The target was a Bacillota hydrolase of the Cof subfamily, within subfamily IIB of the haloacid dehalogenase (HAD) superfamily.

Target sequence: MYKLVGCDLDDTLLRDDFSISDKSKEAINRAVEKGIKFVVVTGRITAAARKFVEELGLDLPYASFQGAKIIDPVKGEAIYSSELKKEKILEIIRYAEMHNIHINLYDDEKIFVKEKNKWTEYYESFAKMVETVEVGSLVDFDFKSTPKMILMDEREKLDEISNEIKGFISDDVNMFYSKTNFLEFTDKNATKGFALKLLADKWGIDRSEVIAIGDNYNDESMLRYAGLGVAVGNAEDGMKAISGYIAPSNEEDGVAHVLEKFILNE

Starting minibinder sequence: MPIKMTIADFRAFLSTEGADPAALADYYIKQFEAAGDPEGLRQLRRLLRKILASDSIDGREMRAAPNSAEIQAFVEEPD

Here is the predicted structure of the unmutated complex.
């Protein structure tokens, strides 16, 4: 019998218009009333994820920043962090600053930059949930760790930079494009699967009692961890291949379907 | 120099970075118009039409924004 559901937001719980259907909300509420721990596990920054956790009325911890943070929504504070330590990314920071590549260094609700420039203006024109703070050279900036760091430049320049960085990046640091002009770095252990496992262990729930629902390669770790990994119908082929069940798409209320079938026995 | 932009980037900004939906829409409309990118405008118009019609947080915020009328006029233009 399942006791914990780890569920991705974008392209999984959320429809293409970013809404949560009434059917999905009802299914989640009914699952929670049965004592199921329904946990949002998302790539979103904490501020962006919080809105949906509040919309769902959930009082249980959730994972943000791809699993780098687990947040207690009642207290509004992190109960776990898997962040990039400065030591692991300092050489990348030096390299980027030497080549005049813009860096966003994240905290929960702040972004630290050397100086504001066109990339800051671009970002700030629509990203209102975080405060950008100029701190001068990030090499000299006093910080211990970050949930993520992003290098921003034209894609062709980032392609060149990423090839060079591969030559010296620590095995403990993930590097990937999160957007056309954003080369993102996260801690190797900042995964959705690790976050879901931590919560299962905290609650004494065996992995055989866990469902995970997702759509994309950043969900792979939790789909593999869970006793039942579920890919929604719009999921990448590779995610469907490793899943024990393929649900309807996000547009067809796939999450509601999973809860009705495996939790609510409908 | 213009920042290269895609509809996938628009979605990613709303999701991962917590962008203000109305401000993001205004920025993307202006940039695709300036770049002379009619396919980008068509794709953006379809997406914004869906968002504006929805009861999502993003849809509600976009309808309540000071520039809501401009965005609604944009999505009502023929493709």
């Amino acid at each position: 019998m399942y006791k914990l559901v780890g569920c991705d937001l974008d392209d999984t719980l959320l429809r293409d218009d970013f809404s949560i259907s009434d059917k999905s909300k009802e299914a989640i509420n009914r699952a929670v009333e049965k004592g199921i721990k329904f946990v949002v596990v998302t790539g979103r920054i904490t501020a962006a994820a919080r809105k949906f956790v509040e919309e769902l009325g959930l009082d249980l911890p959730y994972a943000s920043f791809q699993g780098a943070k687990i947040i207690d929504p009642v207290k509004g504070e992190a109960i776990y962090s898997s962040e990039l330590k400065k030591e692991k990314i300092l050489e990348i920071i030096r390299y980027a600053e030497m080549h005049n590549i813009h860096i966003n260094l994240y905290d929960d609700e702040k972004i630290f930059v050397k100086e504001k420039n066109k990339w800051t203006e671009y970002y700030e024109s629509f990203a209102k949930m975080v405060e950008t703070v100029e701190v001068g050279s990030l090499v000299d900036f006093d910080f211990k760790s970050t949930p993520k760091m992003i290098l921003m430049d034209e894609r062709e320049k980032l392609d060149e930079i990423s090839n060079e960085i591969k030559g010296f990046i620590s095995d403990d640091v993930n590097m990937f494009y999160s957007k056309t002009n954003f080369l993102e770095f996260t801690d190797k252990n900042a995964t959705k699967g690790f976050a879901l496992k931590l919560l299962a262990d905290k609650w004494g729930i065996d992995r055989s009692e866990v469902i995970a629902i997702g759509d994309n390669y950043n969900d792979e770790s939790m789909l593999r961890y869970a006793g039942l990994g579920v890919a929604v119908g719009n999921a990448e082929d590779g995610m469907k291949a490793i899943s024990g069940y393929i649900a309807p798409s996000n547009e067809e209320d796939g999450v509601a379907h999973v809860l009705e079938k495996f939790i609510l026995n409908e | 120099m213009p920042i290269k932009m895609t509809i996938a980037d628009f979605r990613a900004f709303l999701s991962t970075e917590g962008a203000d939906p109305a401000a993001l829409a205004d920025y993307y409309i202006k940039q695709f118009e300036a770049a002379g990118d009619p396919e980008g405008l068509r794709q953006l118009r379809r997406l914004l039409r869906k968002i504006l019609a929805s009861d999502s947080i993003d849809g509600r915020e976009m309808r309540a924004a000071p520039n809501s009328a401009e965005i609604q006029a944009f999505v009502e233009e023929p493709d």

Nothing was measured at the bench; every structure and every effect on binding was predicted by a model.

The first step, R11A/F13R, was predicted to reduce affinity sharply relative to the starting design. The binder's Arg11 had hydrogen-bonded to the backbone of target Asp16 and rested against Phe18, while its Phe13 had sat among target Tyr122, Tyr123, Phe126, Lys179 and Phe182. The variant could not be placed reliably on the target. A charge in that largely aromatic pocket was a plausible cause, but the two substitutions could not be separated, and the starting design remained the baseline.

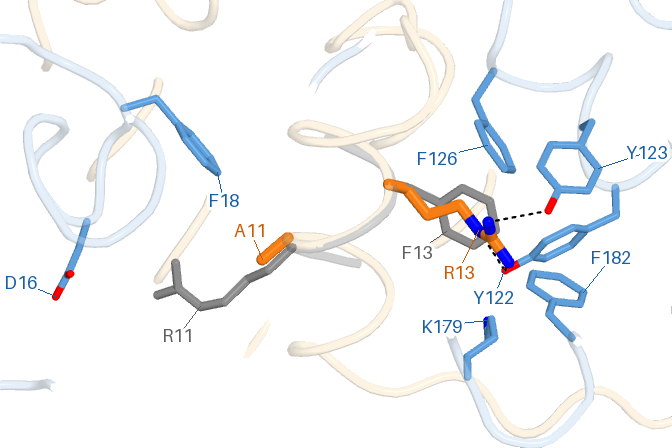
R11A/F13R near target Asp16, Phe18, Tyr122, Tyr123, Phe126 and Phe182, with old side chains in gray, new ones in orange and target residues in blue. Throughout, dashed lines are the polar contacts of just the one model drawn; a bond that most other predictions lack is treated as absent in the text.

The A19F variant was modelled as neither a stronger nor a weaker binder than the baseline. In the loop after the binder's first helix, Ala19 had touched target Phe126, and the new ring reached Tyr123 and Ala127 as well. However, the binder's Phe13 lost its hold on Tyr123 and Phe126, so one ring may simply have taken over from another. The substitution was not kept.

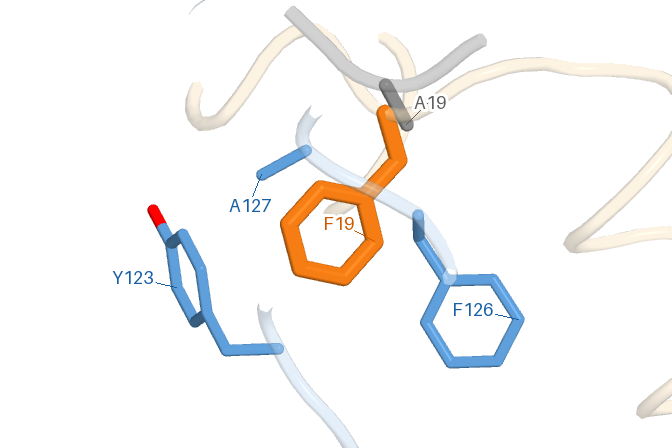
A19F with target Tyr123, Phe126 and Ala127.

On the next prediction, L24I/D55P made no appreciable difference to binding. Isoleucine at position 24, in the binder's second helix, met target Phe126 just as leucine had. Proline at loop position 55 removed a negative charge near target Asp22 and lay against Ser19, while the binder's Ser54 gained a hydrogen bond to target Asp17. Relieving that repulsion brought no net benefit in this pairing, and the baseline stood.

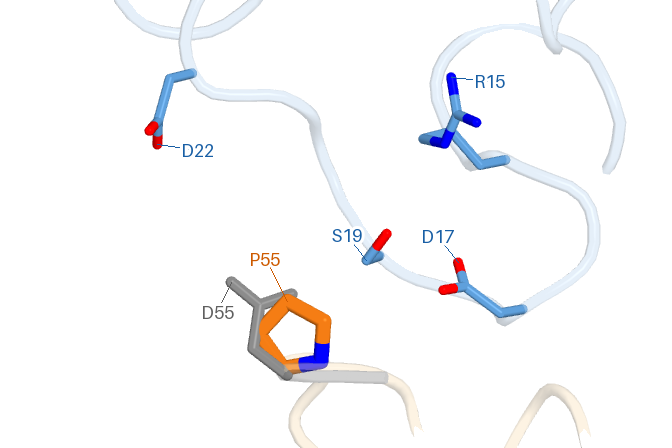
D55P with target Arg15, Asp17, Ser19 and Asp22.

S15Q yielded a binder predicted to be about equivalent to the baseline. Ser15, in the binder's first helix, had touched target Asp10 and hydrogen-bonded through its backbone to Arg44. Glutamine preserved both, added a hydrogen bond to Asp10 and reached Phe18 and Arg44. The new interactions perhaps only repaid the cost of ordering and desolvating a longer polar side chain, so serine stayed.

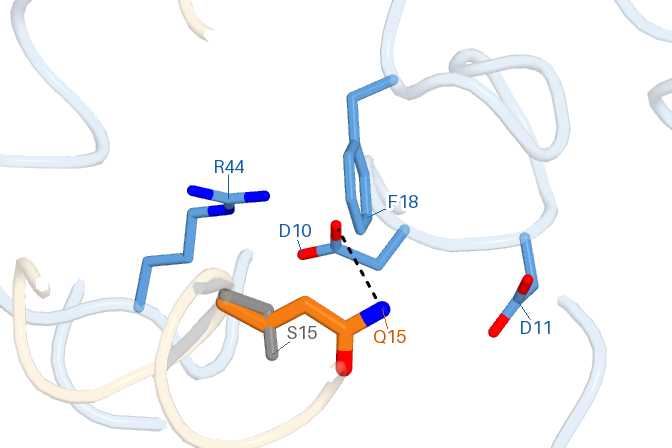
S15Q with target Asp10, Asp11, Phe18 and Arg44.

The M5Q variant was computed to bind the target more strongly than the baseline. Position 5 lay in the binder's N-terminal loop, and both methionine and glutamine only grazed target Tyr122, so the contacts did not explain the gain. An amide may have suited this edge of the interface better than a hydrophobic side chain. M5Q became the new baseline.

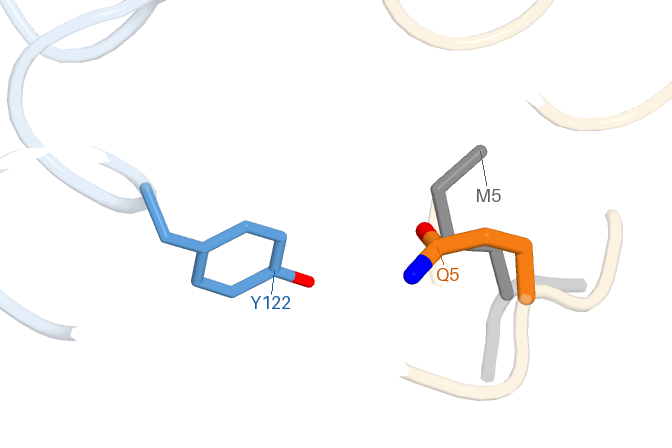
M5Q beside target Tyr122.

L47F was predicted to leave affinity about where it was. Leu47, in the binder's third helix, had only brushed target Asp16, whereas phenylalanine reached target Phe18, as did the binder's Asp58. Meanwhile, the hydrogen bond from binder Thr16 to target Lys179 disappeared. The gains and the loss may have cancelled, and the substitution was dropped.

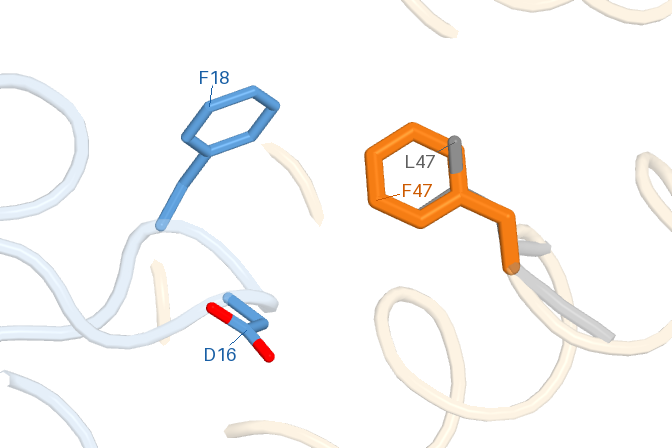
L47F with target Asp16 and Phe18.

The E17K variant was, by prediction, a far weaker binder than the baseline. From the binder's first helix, Glu17 had hydrogen-bonded to target Tyr106 and Tyr123 and formed salt bridges with Lys148 and Lys179. That was a natural setting for a carboxylate, despite target Glu184 nearby. With lysine, no dependable complex emerged, most likely because a positive charge now faced the target's lysines and could not accept hydrogen bonds from its tyrosines. Glu17 was retained.

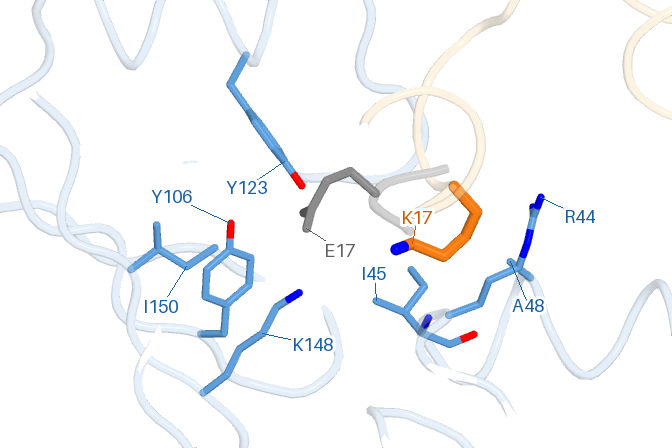
E17K with target Arg44, Tyr106, Tyr123, Lys148 and Ile150.

D20V made the modelled binding weaker. The binder's loop residue Asp20 had shared a main-chain hydrogen bond with target Phe126, which valine kept while also touching Lys128. Further off, binder Thr16 lost its backbone bond to target Ile45, and binder Phe13 lost contact with Tyr123. A β-branched residue may have fitted the loop poorly, or the negative charge may have been useful near Lys128. The baseline was unchanged.

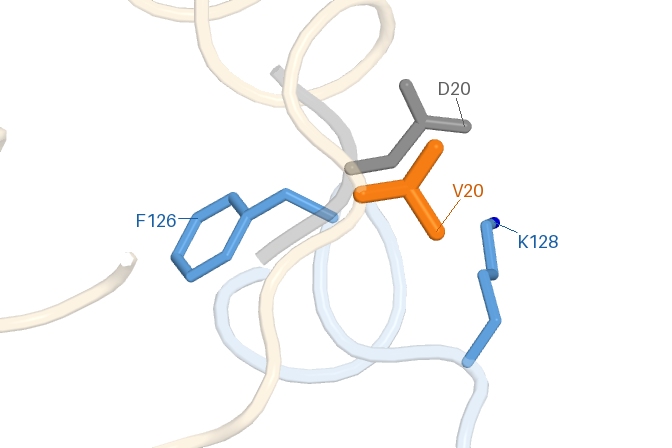
D20V with target Phe126 and Lys128.

T6Q/L14D yielded a much looser binder in the prediction. The binder's Thr6 had made only glancing contact with target Thr180, and glutamine found no lasting partner. Aspartate at position 14 still lay against target Phe18, but offered that ring a charge where leucine had offered a hydrophobic surface. The binder's Ile3 also came away from target Trp119 and Tyr122. Either substitution could have been responsible, and both were discarded.

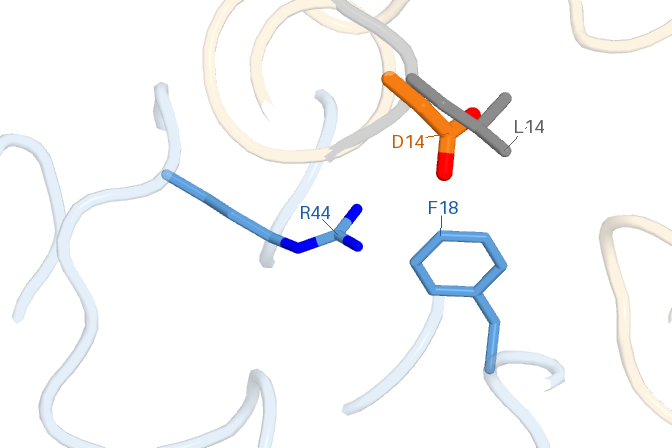
L14D with target Phe18 and Arg44.

The A12H/L14I variant was expected to bind more strongly than the baseline. In the binder's first helix, Ala12 had touched target Lys179, and histidine extended that contact to Ser178. Isoleucine at position 14 kept a hydrophobic side chain against target Phe18. The gain came even though the binder's Thr16 and Glu17 lost their polar interactions with Lys179. Neither substitution could be credited alone, and both entered the baseline.

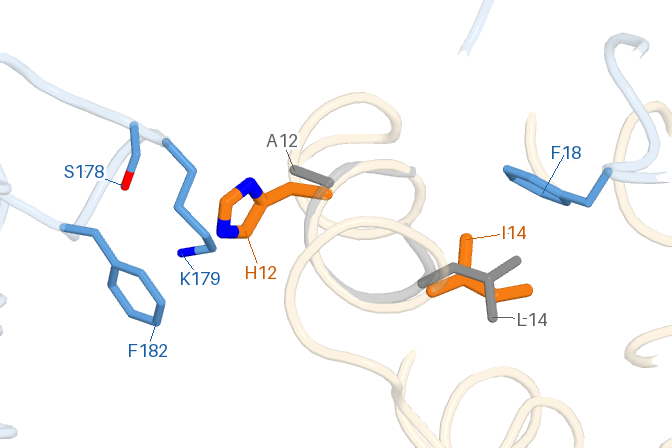
A12H/L14I with target Phe18, Ser178, Lys179 and Phe182.

F13I was predicted to lower affinity for the target. The binder's Phe13 had spanned target Tyr122, Tyr123, Phe126, Lys179 and Phe182, whereas isoleucine reached only Phe126. A hydrogen bond that the baseline's Gln5 made to target Tyr122 was lost too. Hydrophobicity alone was apparently not enough here; the pocket seemed to need the reach and flat face of a ring. Phenylalanine stayed.

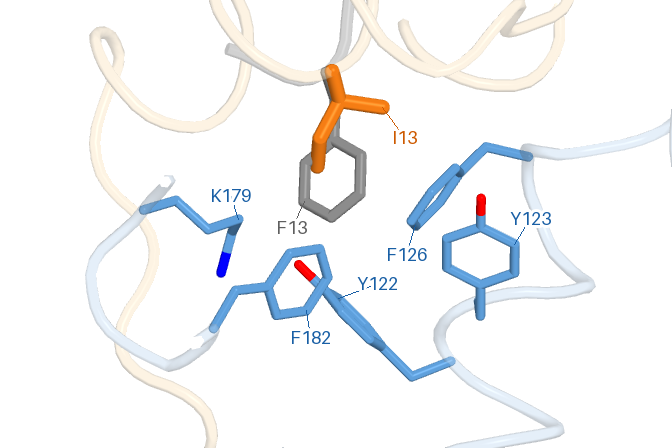
F13I with target Tyr122, Tyr123, Phe126, Lys179 and Phe182.

The K4Y/E17R variant was modelled as a far weaker binder than the baseline. The binder's Lys4 had been peripheral, just skimming target Asn181, while its Glu17 still engaged Tyr106, Tyr123 and Lys148. The variant had no trustworthy placement on the target. A contribution from K4Y could not be excluded, but the resemblance to E17K pointed to the charge reversal at position 17. Neither substitution was kept.

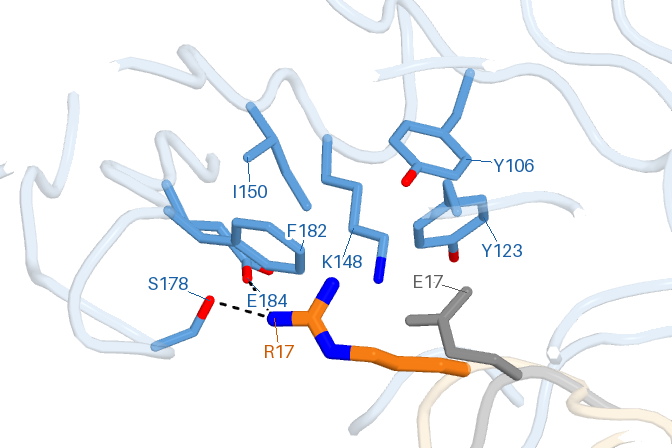
E17R with target Tyr106, Tyr123, Lys148 and Glu184.

According to the model, T16D left binding essentially the same. At the binder's position 16, threonine and aspartate made the same main-chain hydrogen bond to target Ile45, an interaction that did not directly involve the side chain. Elsewhere, binder Arg11 gained a bond to the backbone of target Asp16, and binder Gln5 lost its bond to Tyr122. With no net advantage, threonine remained.

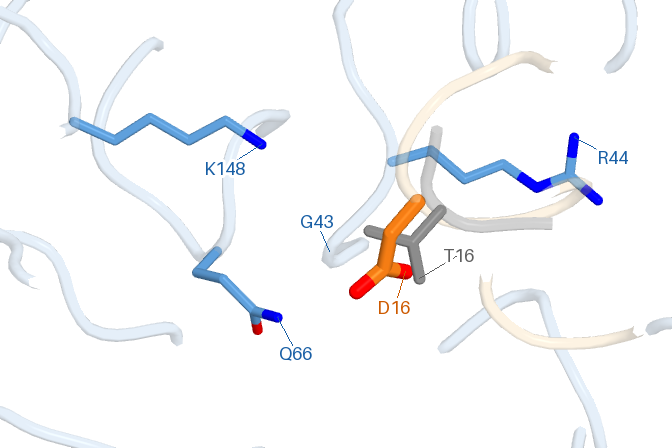
T16D with target Gly43, Arg44, Gln66 and Lys148.

D58Y gave a binder predicted to be tighter than the baseline. Asp58, in the binder's fourth helix, had formed a salt bridge with target Lys51. Tyrosine instead settled against target Phe18 and Phe52 and hydrogen-bonded to Arg44, a setting suited to both its ring and its hydroxyl. The binder's Glu61 took up the salt bridge with Lys51, and its Ile57 gained contact with Phe52. The substitution thus appeared to add aromatic packing without leaving the lysine unpaired, and it was carried forward.

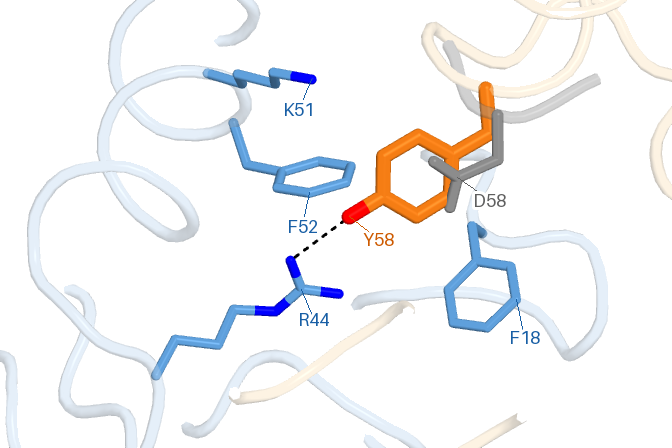
D58Y with target Phe18, Arg44, Lys51 and Phe52.

The D20Q variant was computed to bind less strongly than the baseline. Like the binder's Asp20, glutamine made the main-chain bond to target Phe126 and touched Lys128, so the contacts offered no explanation. Since glutamine is not β-branched, branching could not account for both this result and D20V. Both removed a negative charge near Lys128, although no salt bridge was seen, and both gave up aspartate's aptitude for tight turns. Asp20 was kept.

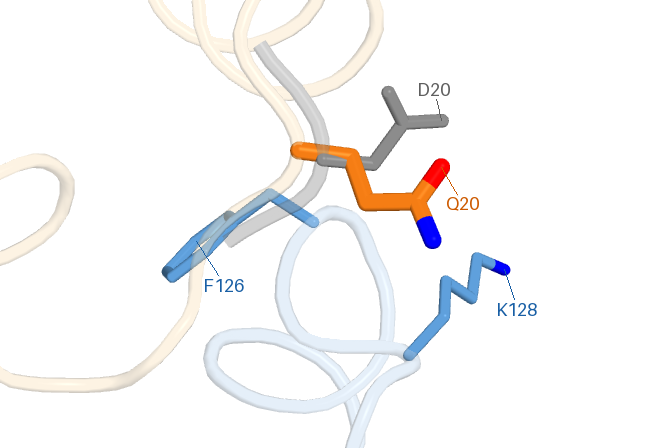
D20Q with target Phe126 and Lys128.

Q5M, which restored the starting residue, was predicted to reduce affinity. In this baseline, the binder's Gln5 hydrogen-bonded to target Tyr122, while methionine held no stable contact with the target. This agreed with the earlier M5Q result and suggested that the amide was useful beside the tyrosine, even though its hydrogen bond did not appear in every model. Glutamine stayed.

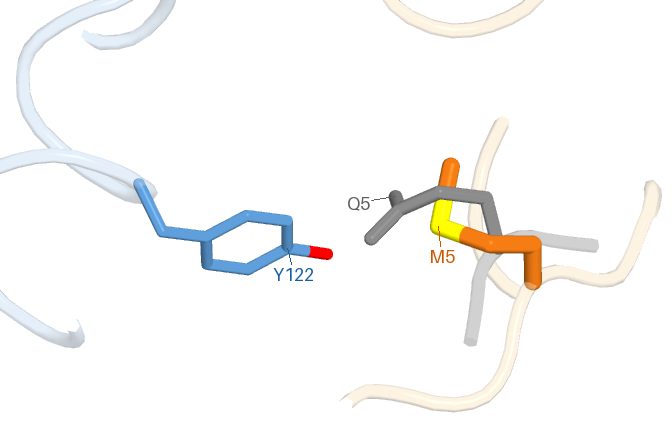
Q5M beside target Tyr122.

The Y28F variant was modelled as a stronger binder than the baseline. Tyr28, in the binder's second helix, had been only in marginal contact with target Tyr122, and phenylalanine made no persistent target contact. Elsewhere, binder Lys50 gained a salt bridge with target Asp16, and binder Ser56 came against Phe18. The effect was presumably indirect, perhaps a change in how the binder's helices fitted together without the hydroxyl. Y28F joined the baseline.

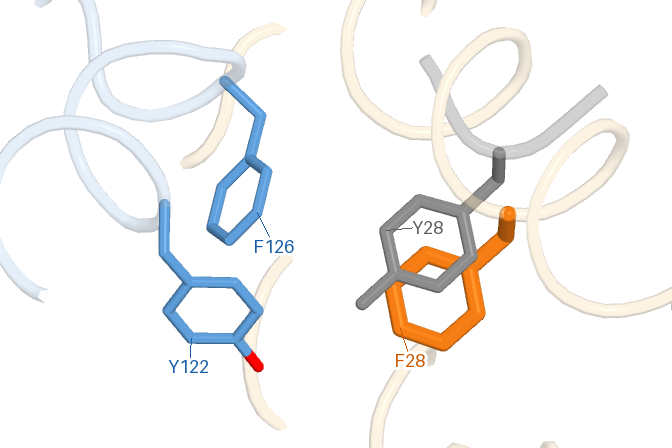
Y28F with target Tyr122 and Phe126.

The best design overall therefore carried M5Q/A12H/L14I/Y28F/D58Y. It had a confidently modelled interface and was predicted to bind far better than the starting design.

Final minibinder sequence: MPIKQTIADFRHFISTEGADPAALADYFIKQFEAAGDPEGLRQLRRLLRKILASDSIYGREMRAAPNSAEIQAFVEEPD

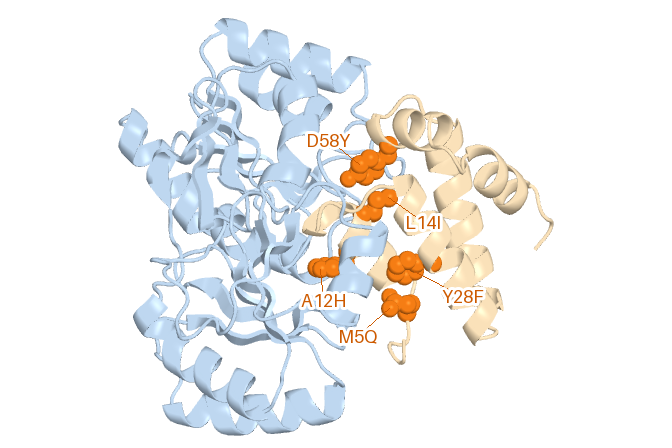
The whole final complex, with the target in pale blue, the binder in pale orange and the side chains that differ from the start as orange spheres.

Taken together, the predictions favored a binder anchored by its first helix, with an aromatic ring at position 13 among target Tyr122, Tyr123, Phe126 and Phe182, and a carboxylate at position 17 facing Tyr106, Tyr123 and Lys148. Binder positions 15 and 16 contributed backbone hydrogen bonds to target Arg44 and Ile45, and each tolerated the polar replacement tried. Around target Phe18, the models favored a hydrophobic residue at binder position 14 and tyrosine at 58, with Glu61 serving target Lys51. They also preferred glutamine at binder position 5, aspartate at 20 and phenylalanine at 28, the last probably for indirect reasons. Histidine at 12 was supported only in combination with Ile14, and was not among the final contacts.

The predictions argued against a positive charge at binder position 17, a smaller aliphatic residue at 13 and neutral replacements for Asp20. Less certainly, because they came in paired substitutions, they disfavored charges at 13 and 14. Larger side chains at 15, 19 and 47 added contacts without improving predicted binding.